# Tuning a minibinder against a C40 family peptidase

The target, a C40 family peptidase from Methylococcaceae (possibly a single domain): MLLVGCASTPPVPEVKRYPPVVTYALSLQGAPYRWGKASPEEGFDCSGFVQHVYAQQGIRIPRTVSEMAVALPQVSKSDLHAGDLVLFNTVRNKASHVGLYIQDRKFIHAPSSRAGKVQISSLENQYWRQRFIGVRRPNGLEE

The starting binder, a 64-residue minibinder: DEEDLSEDELDERLDEKLQDFYFFVLEKSGDPKLAFRLQDEAARRYGDSFRKFMRFFRRFEAEN

Here is the predicted structure of the unmutated complex.
Amino acid sequence: MLLVGCASTPPVPEVKRYPPVVTYALSLQGAPYRWGKASPEEGFDCSGFVQHVYAQQGIRIPRTVSEMAVALPQVSKSDLHAGDLVLFNTVRNKASHVGLYIQDRKFIHAPSSRAGKVQISSLENQYWRQRFIGVRRPNGLEE
Amino acid sequence: DEEDLSEDELDERLDEKLQDFYFFVLEKSGDPKLAFRLQDEAARRYGDSFRKFMRFFRRFEAEN
């Protein structure tokens, strides 16, 4: 449900201003994990989730994590911004998982069938920290 | 239900299930080093067969 009344706006909180790509990604929290799927109606796997989110912003990115790792511009971890893609090596010594960075060392992603749904995790969690391999920033956000 | 997937589809799901295995071991043991070691071992032993891995995982769940 949207809002109380018309376009009234409170003072902008510093930590709550997100780019539209992040705001849309957060609106999908709770959507079911489904391997091989990339839509709110069917659910998402990890790369399908971020691909869908960027597609809604008019930005095309590759379908698979390995293609994202090769094709998208690299960004230093110290220059991480809201909306950047965070990549992980979760299995078999390769880029195998992706999430979308929010703020405060947190990212949103479709993690796995066991976790069941799109959720927020932390780069400070030992599992994700140990598997983190880099950041990618899709081109075309000014489109 | 995994039994109805093609071999190519089963291989693509193996990565996801190896991640699920890690979190299962972590949940039961509280030991992330053990969970990593067992995930890595399972990936080496069963990385060419989703069905072999899932038989192992189901037995592992039943015994732990």

The target site is built largely from loops, with help from helices and a strand. It offers aromatic residues (Y33, W35, Y127, W128), hydroxyl groups (including S47, T64, T90, S96 and S113) and positive charges (R92, K94, R114, R131).

All structures and binding outcomes here are computed predictions, not measurements. Each step mutates the parent, meaning the best binder so far, and is compared with it. The first parent is the starting design, which cannot be placed reliably on the target.

## Step 1

Q: What does D20Y do in the binder's first helix?

A: Predicted binding stays about the same, so the mutation is dropped. Neither the aspartate nor the tyrosine version settles into a dependable position, leaving no contacts to compare.

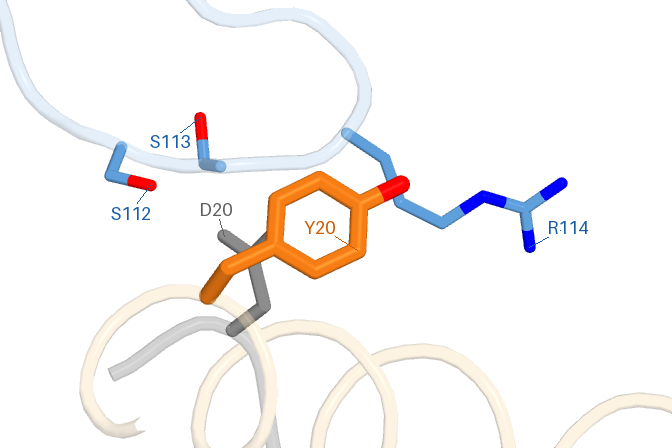
D20Y is shown with the old side chain in gray, the new one in orange, and target residues S112, S113 and R114 in blue. In every panel, a dashed line is a polar contact in that particular model; the description keeps to bonds found in a majority of the models.

## Step 2

Q: How does F36Q, in the second helix, affect the design?

A: It is predicted to boost binding, and this variant becomes the parent. The binder now has a credible pose, in which its Q36 hydrogen-bonds to target R131. An amide can accept a hydrogen bond from arginine while a phenyl ring offers no comparable acceptor, which may help locate the helix.

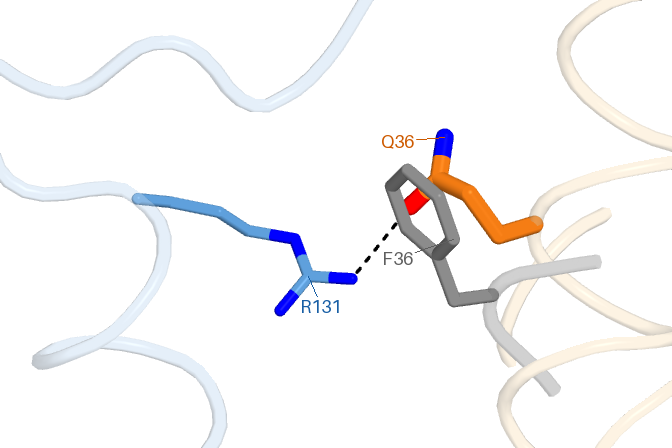
F36Q is shown beside target R131.

## Step 3

Q: What follows from D11Y/L14M in the first helix?

A: The pair is predicted to boost binding greatly, and both mutations are carried forward. Binder D11 forms salt bridges with target R92 and K94, plus a backbone hydrogen bond to R92. Y11 instead lies against both and hydrogen-bonds to R92, plausibly because their long side chains make a good surface for a ring. Binder position 14 stays marginal, grazing target R92 as leucine and V91 as methionine.

Nearby, binder D15 leaves target V91, R92 and K94 to hydrogen-bond with the side chain and backbone of T90, and binder D8 gains a hydrogen bond to target S66. This step alone cannot divide the credit between the mutations.

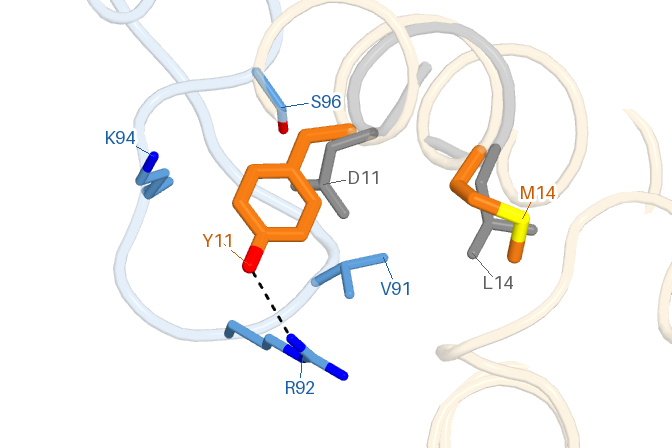
D11Y/L14M is shown with target V91, R92, K94 and S96, the old binder overlaid on the new pose.

## Step 4

Q: Y22F removes a hydroxyl from the first helix. What is the effect?

A: The mutation is predicted to diminish binding, so the parent keeps Y22. Either ring rests against target Y127, and the contacts do not explain why tyrosine is preferred.

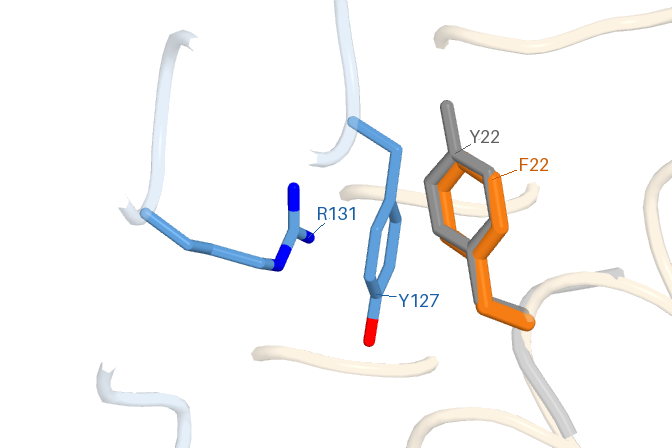
Y22F appears with target Y127 and R131.

## Step 5

Q: What happens when M14L restores the original leucine in the first helix?

A: A boost in binding is predicted, making this the new parent. Both side chains only brush target V91, and binder D8 gains packing against target S66, so the cause is unclear. The design now differs from the step 2 parent by D11Y alone, which assigns the large gain in step 3 to the tyrosine.

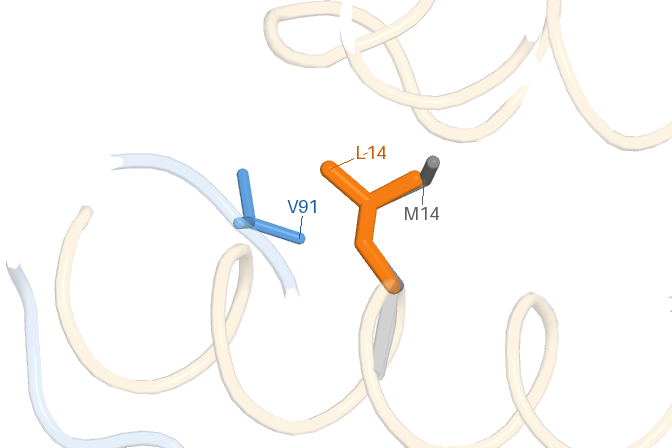
M14L is shown next to target V91.

## Step 6

Q: Q36D puts a negative charge on the second helix. How does it fare?

A: Predicted binding is essentially unchanged, and Q36 stays. The hydrogen bond to target R131 becomes a salt bridge, while binder D15 gains packing with target T90 and binder Y11 loses it with target R92. A polar partner for R131 seems sufficient, whether charged or neutral.

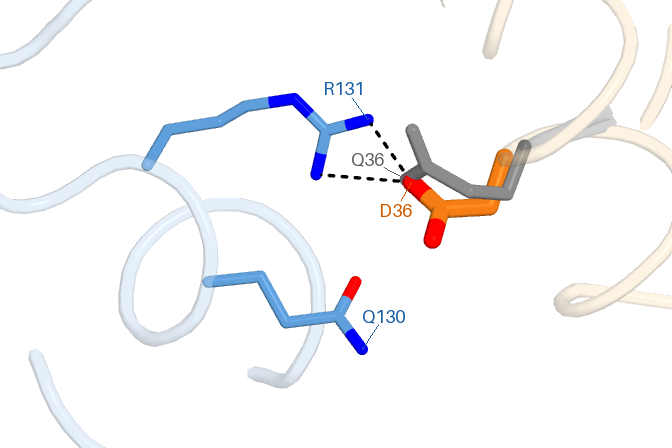
Q36D is drawn with target Q130 and R131.

## Step 7

Q: What does E7D/G47L do, with one mutation in the first helix and one in a loop?

A: Together they are predicted to diminish binding, and neither is kept. Binder E7 forms a salt bridge with target K94, whereas the shorter D7 holds no lasting contact. Binder G47 skims target V91 and R92, and L47 packs against V91. Lost reach at position 7 or lost glycine flexibility could be responsible, but the two are not separated.

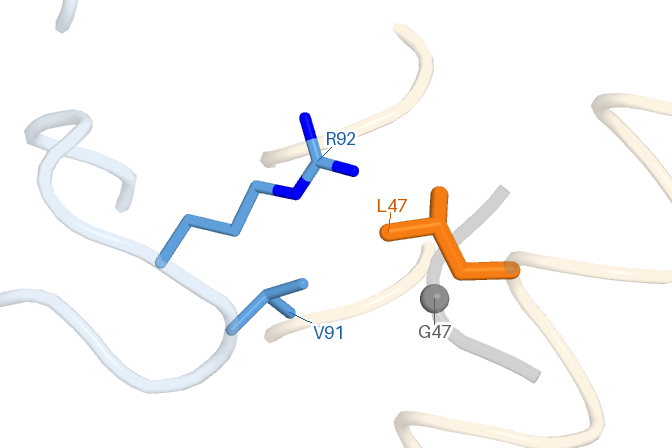
G47L is shown with target V91 and R92.

## Step 8

Q: How does the design respond to Q39L in the second helix?

A: Binding is predicted to diminish, so Q39 remains. Leucine preserves the packing against target T90 but cannot make glutamine's hydrogen bonds to target Y127 and R131. Binder D8 also loses its packing with target S66. The position probably needs a polar tip as well as bulk.

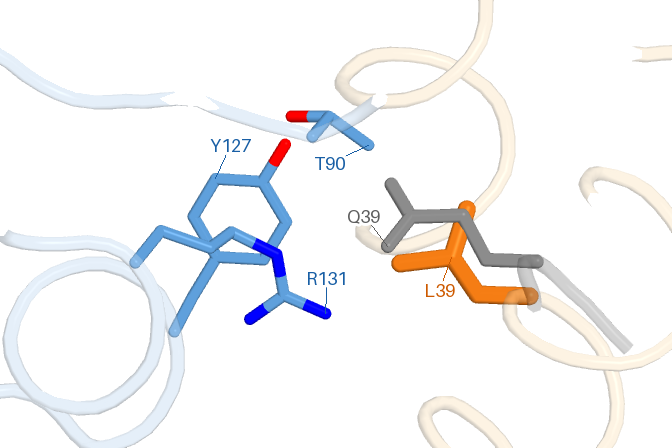
Q39L appears among target T90, Y127 and R131.

## Step 9

Q: What comes of D15N/Q19W in the middle of the first helix?

A: This pair is predicted to diminish binding sharply and is discarded. In the parent, D15 hydrogen-bonds to target T90 and S96, while binder Q19 bonds to the backbone of target P111 and fits against P111, Y127 and W128. The variant has no reliable pose. Tryptophan may be too large for that space, or the aspartate's charge may matter, and neither can be blamed alone.

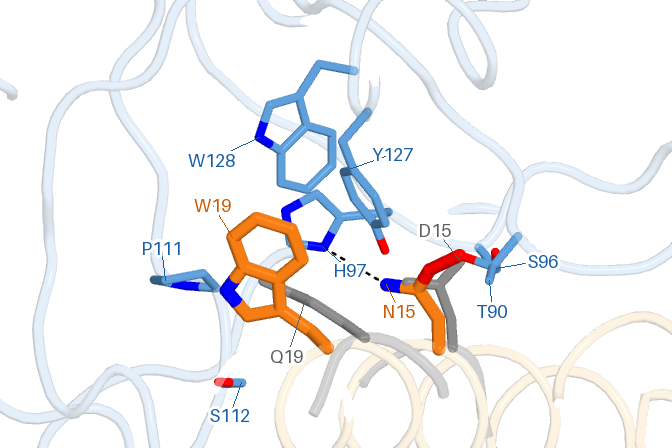
D15N/Q19W is shown with target residues including T90, S96, P111, Y127 and W128.

## Step 10

Q: What is the result of E16D/F24I, both in the first helix?

A: Predicted binding holds level, and the parent is retained. Like E16, binder D16 touches target Y33 and S112 and hydrogen-bonds to S113, though it loses the hydrogen bond to Y33 and adds packing with S113. Binder I24 meets target R114 as F24 does. Among other shifts, binder D15 gains a hydrogen bond to target H97 and loses one to the T90 backbone. Both mutations may be tolerated, or their effects may cancel.

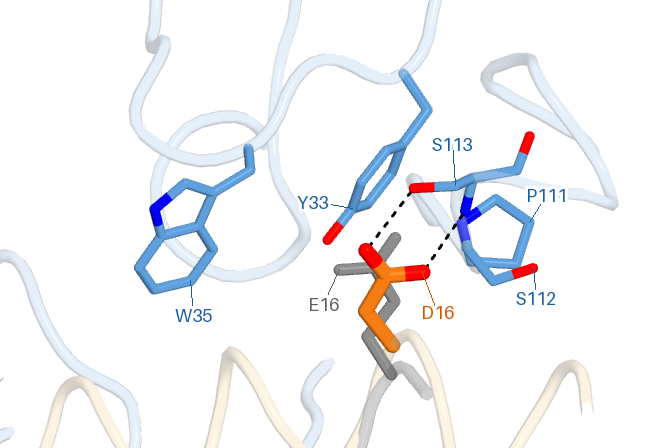
E16D is drawn with target Y33, W35, P111, S112 and S113.

## Step 11

Q: S6T adds a methyl group in the loop before the first helix. What happens?

A: No appreciable change in binding is predicted, and S6 stays. Neither residue keeps a contact with the target, which likely explains the indifference, although binder Y11 loses its packing against target R92.

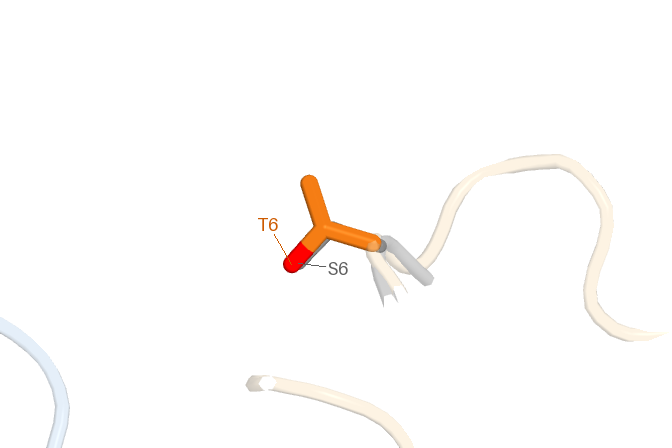
S6T is shown with no target residue near enough to draw.

## Step 12

Q: How does E27Q, which removes a charge late in the first helix, compare with the parent?

A: The two are about equal in predicted binding, so the mutation is set aside. Binder E27 only grazes target R114, and Q27 has no persistent contact, suggesting that this charge contributes little. Binder Y11 again loses packing with target R92 at no evident cost.

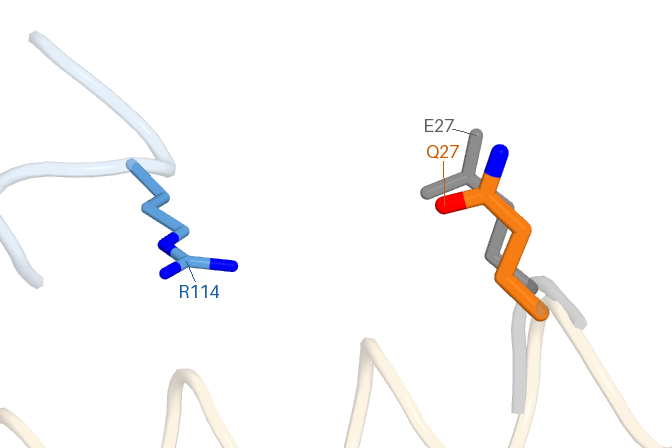
E27Q appears with target R114.

## Step 13

Q: What does Y11D/D40E do, with one mutation in each of the first two helices?

A: It is predicted to diminish binding greatly, and the parent stands. Binder D11 recovers its salt bridges to target R92 and K94 but lacks the tyrosine's packing across V91, R92 and K94. Binder D15 turns back to the same two charges and loses its bond to the target T90 backbone. Binder position 40 has no stable contact either way.

D40E is not tested alone, but the result agrees with steps 3 and 5: this positively charged loop appears to favor a ring at binder position 11 over an opposite charge.

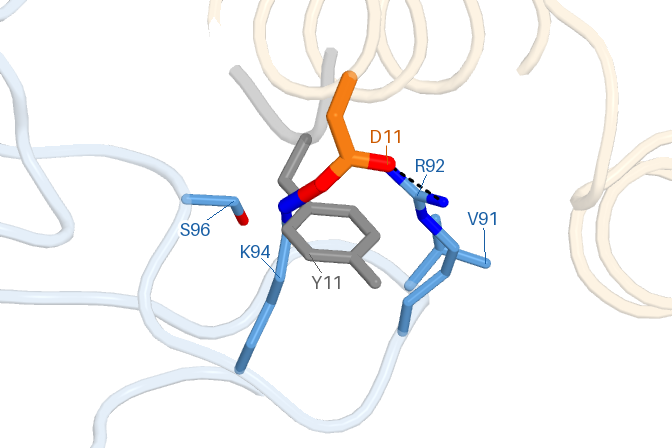
Y11D is shown with target V91, R92, K94 and S96.

## Step 14

Q: What is the effect of E12R/R13F, at neighboring positions in the first helix?

A: Predicted binding diminishes steeply, and both mutations are dropped. Binder E12 nestles among target W35, T64, V65 and S96, hydrogen-bonding to S47 and the V65 backbone despite the nearby negative charge of target D45. Binder R13 lies against target W35. The variant can no longer be placed with confidence. Arginine may fit poorly where glutamate accepts hydrogen bonds, though R13F could also contribute.

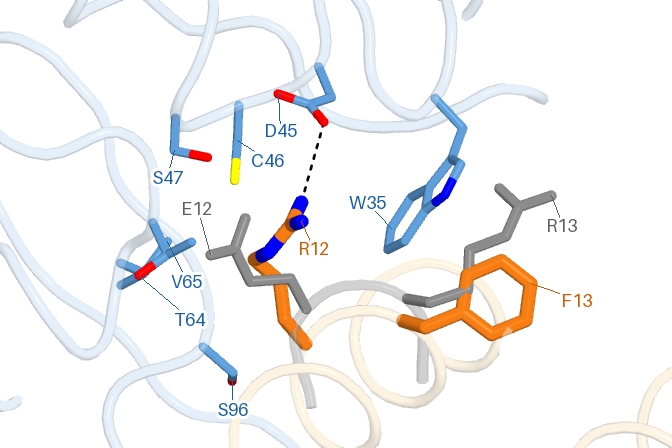
E12R/R13F is drawn with target residues including W35, D45, S47, T64 and V65.

## Step 15

Q: How does E12K/F24D, also in the first helix, turn out?

A: The combination is predicted to diminish binding and is not adopted. Binder K12 forms a salt bridge with target D45 and keeps a hydrogen bond to S47. However, it loses glutamate's bond to the target V65 backbone and its packing with T64 and S96, and it approaches the positive target R63. Binder D24 scarcely reaches target R114, which F24 packs against, and binder F23 picks up that contact.

Either mutation could carry the cost. Pairing a charge with target D45 is not enough to make this combination competitive.

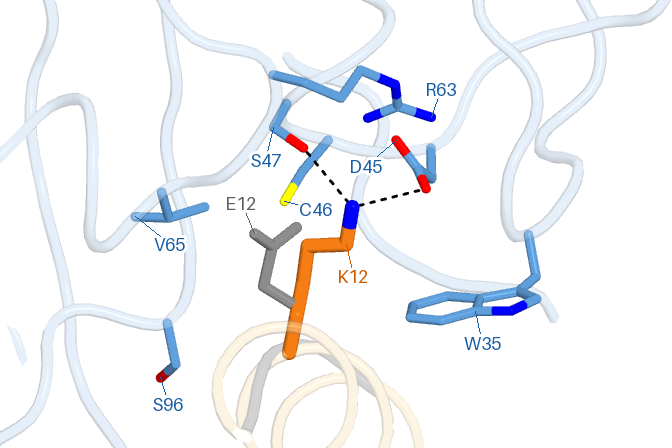
E12K appears with target residues including W35, D45, S47, R63 and V65.

## Step 16

Q: What happens when D15Y places a ring in the middle of the first helix?

A: This single mutation is predicted to diminish binding severely, so D15 stays. Tyrosine still touches target S96 but loses the hydrogen bonds to S96 and to the side chain and backbone of T90. Binder L18 also loses contact with target T90, while binder A43 gains one with target V91. A compact hydrogen-bond acceptor seems to suit this spot much better than a bulky ring.

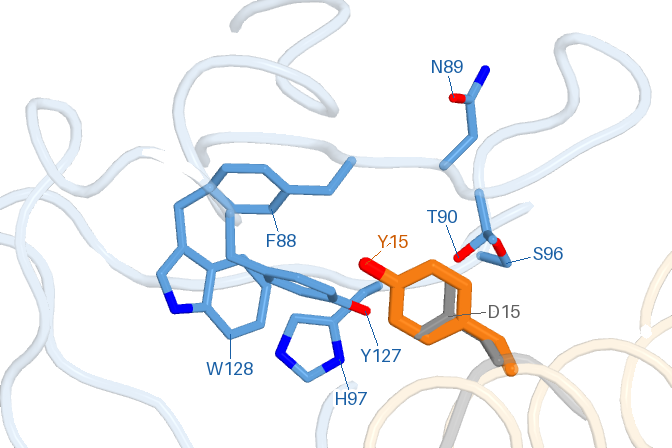
D15Y is shown with target residues including N89, T90, S96 and H97.

## Step 17

Q: Y22K exchanges a ring for a flexible, charged chain in the first helix. What follows?

A: Binding is predicted to diminish greatly, and the parent keeps Y22. The tyrosine rests against target Y127, whereas the lysine variant has no trustworthy pose. Lost aromatic packing is a plausible cause, though step 4 suggests that a ring alone does not supply everything tyrosine offers.

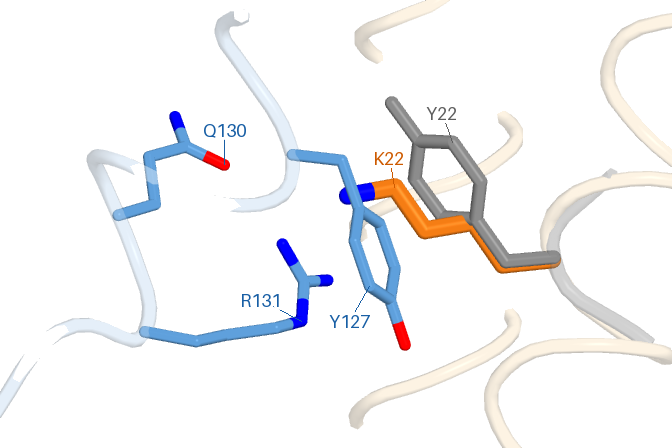
Y22K is overlaid on the parent's pose, with target Y127, Q130 and R131.

## What the target wants from a binder

The best design is the parent from step 5, which carries D11Y/F36Q and is predicted to bind far better than the start, with a confidently modelled interface.

Its sequence: DEEDLSEDELYERLDEKLQDFYFFVLEKSGDPKLAQRLQDEAARRYGDSFRKFMRFFRRFEAEN

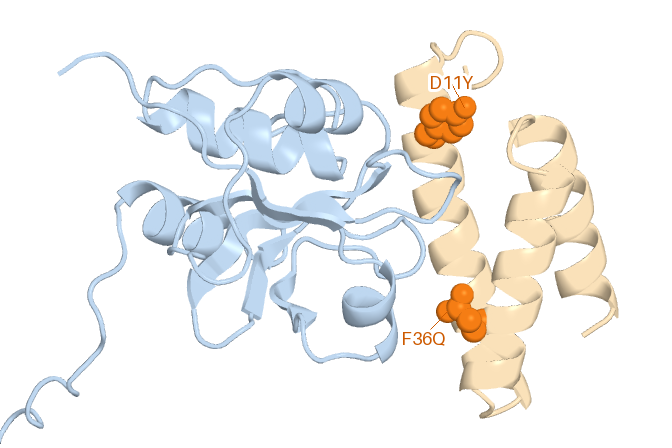
The final complex shows the target in pale blue and the binder in pale orange, with side chains that differ from the start as orange spheres.

The predictions favor a first helix that combines aromatic packing with well-placed hydrogen bonds. The clearest preferences are tyrosine at binder position 11 against target V91, R92 and K94, a small acceptor such as aspartate at 15 for target T90 and S96, and tyrosine at 22 beside target Y127. Leucine is preferred to methionine at 14. Binder E7, E12, R13 and Q19 also look worth keeping, although their evidence comes from paired mutations. Binder E16 and D20 add hydrogen bonds to the target loop spanning S112 to R114, but D20 is tested only before a reliable pose exists.

On the second helix, the predictions favor polar partners for target R131: glutamine or aspartate at binder position 36, and glutamine at 39, which also reaches target Y127.

They disfavor the hydrophobic residues tried at 36 and 39, a bulky ring at 15, and phenylalanine or lysine at 22. They also argue against choosing residues by charge alone, since the variants that gain salt bridges at 11 or 12 while giving up packing and hydrogen bonds are predicted to bind less well.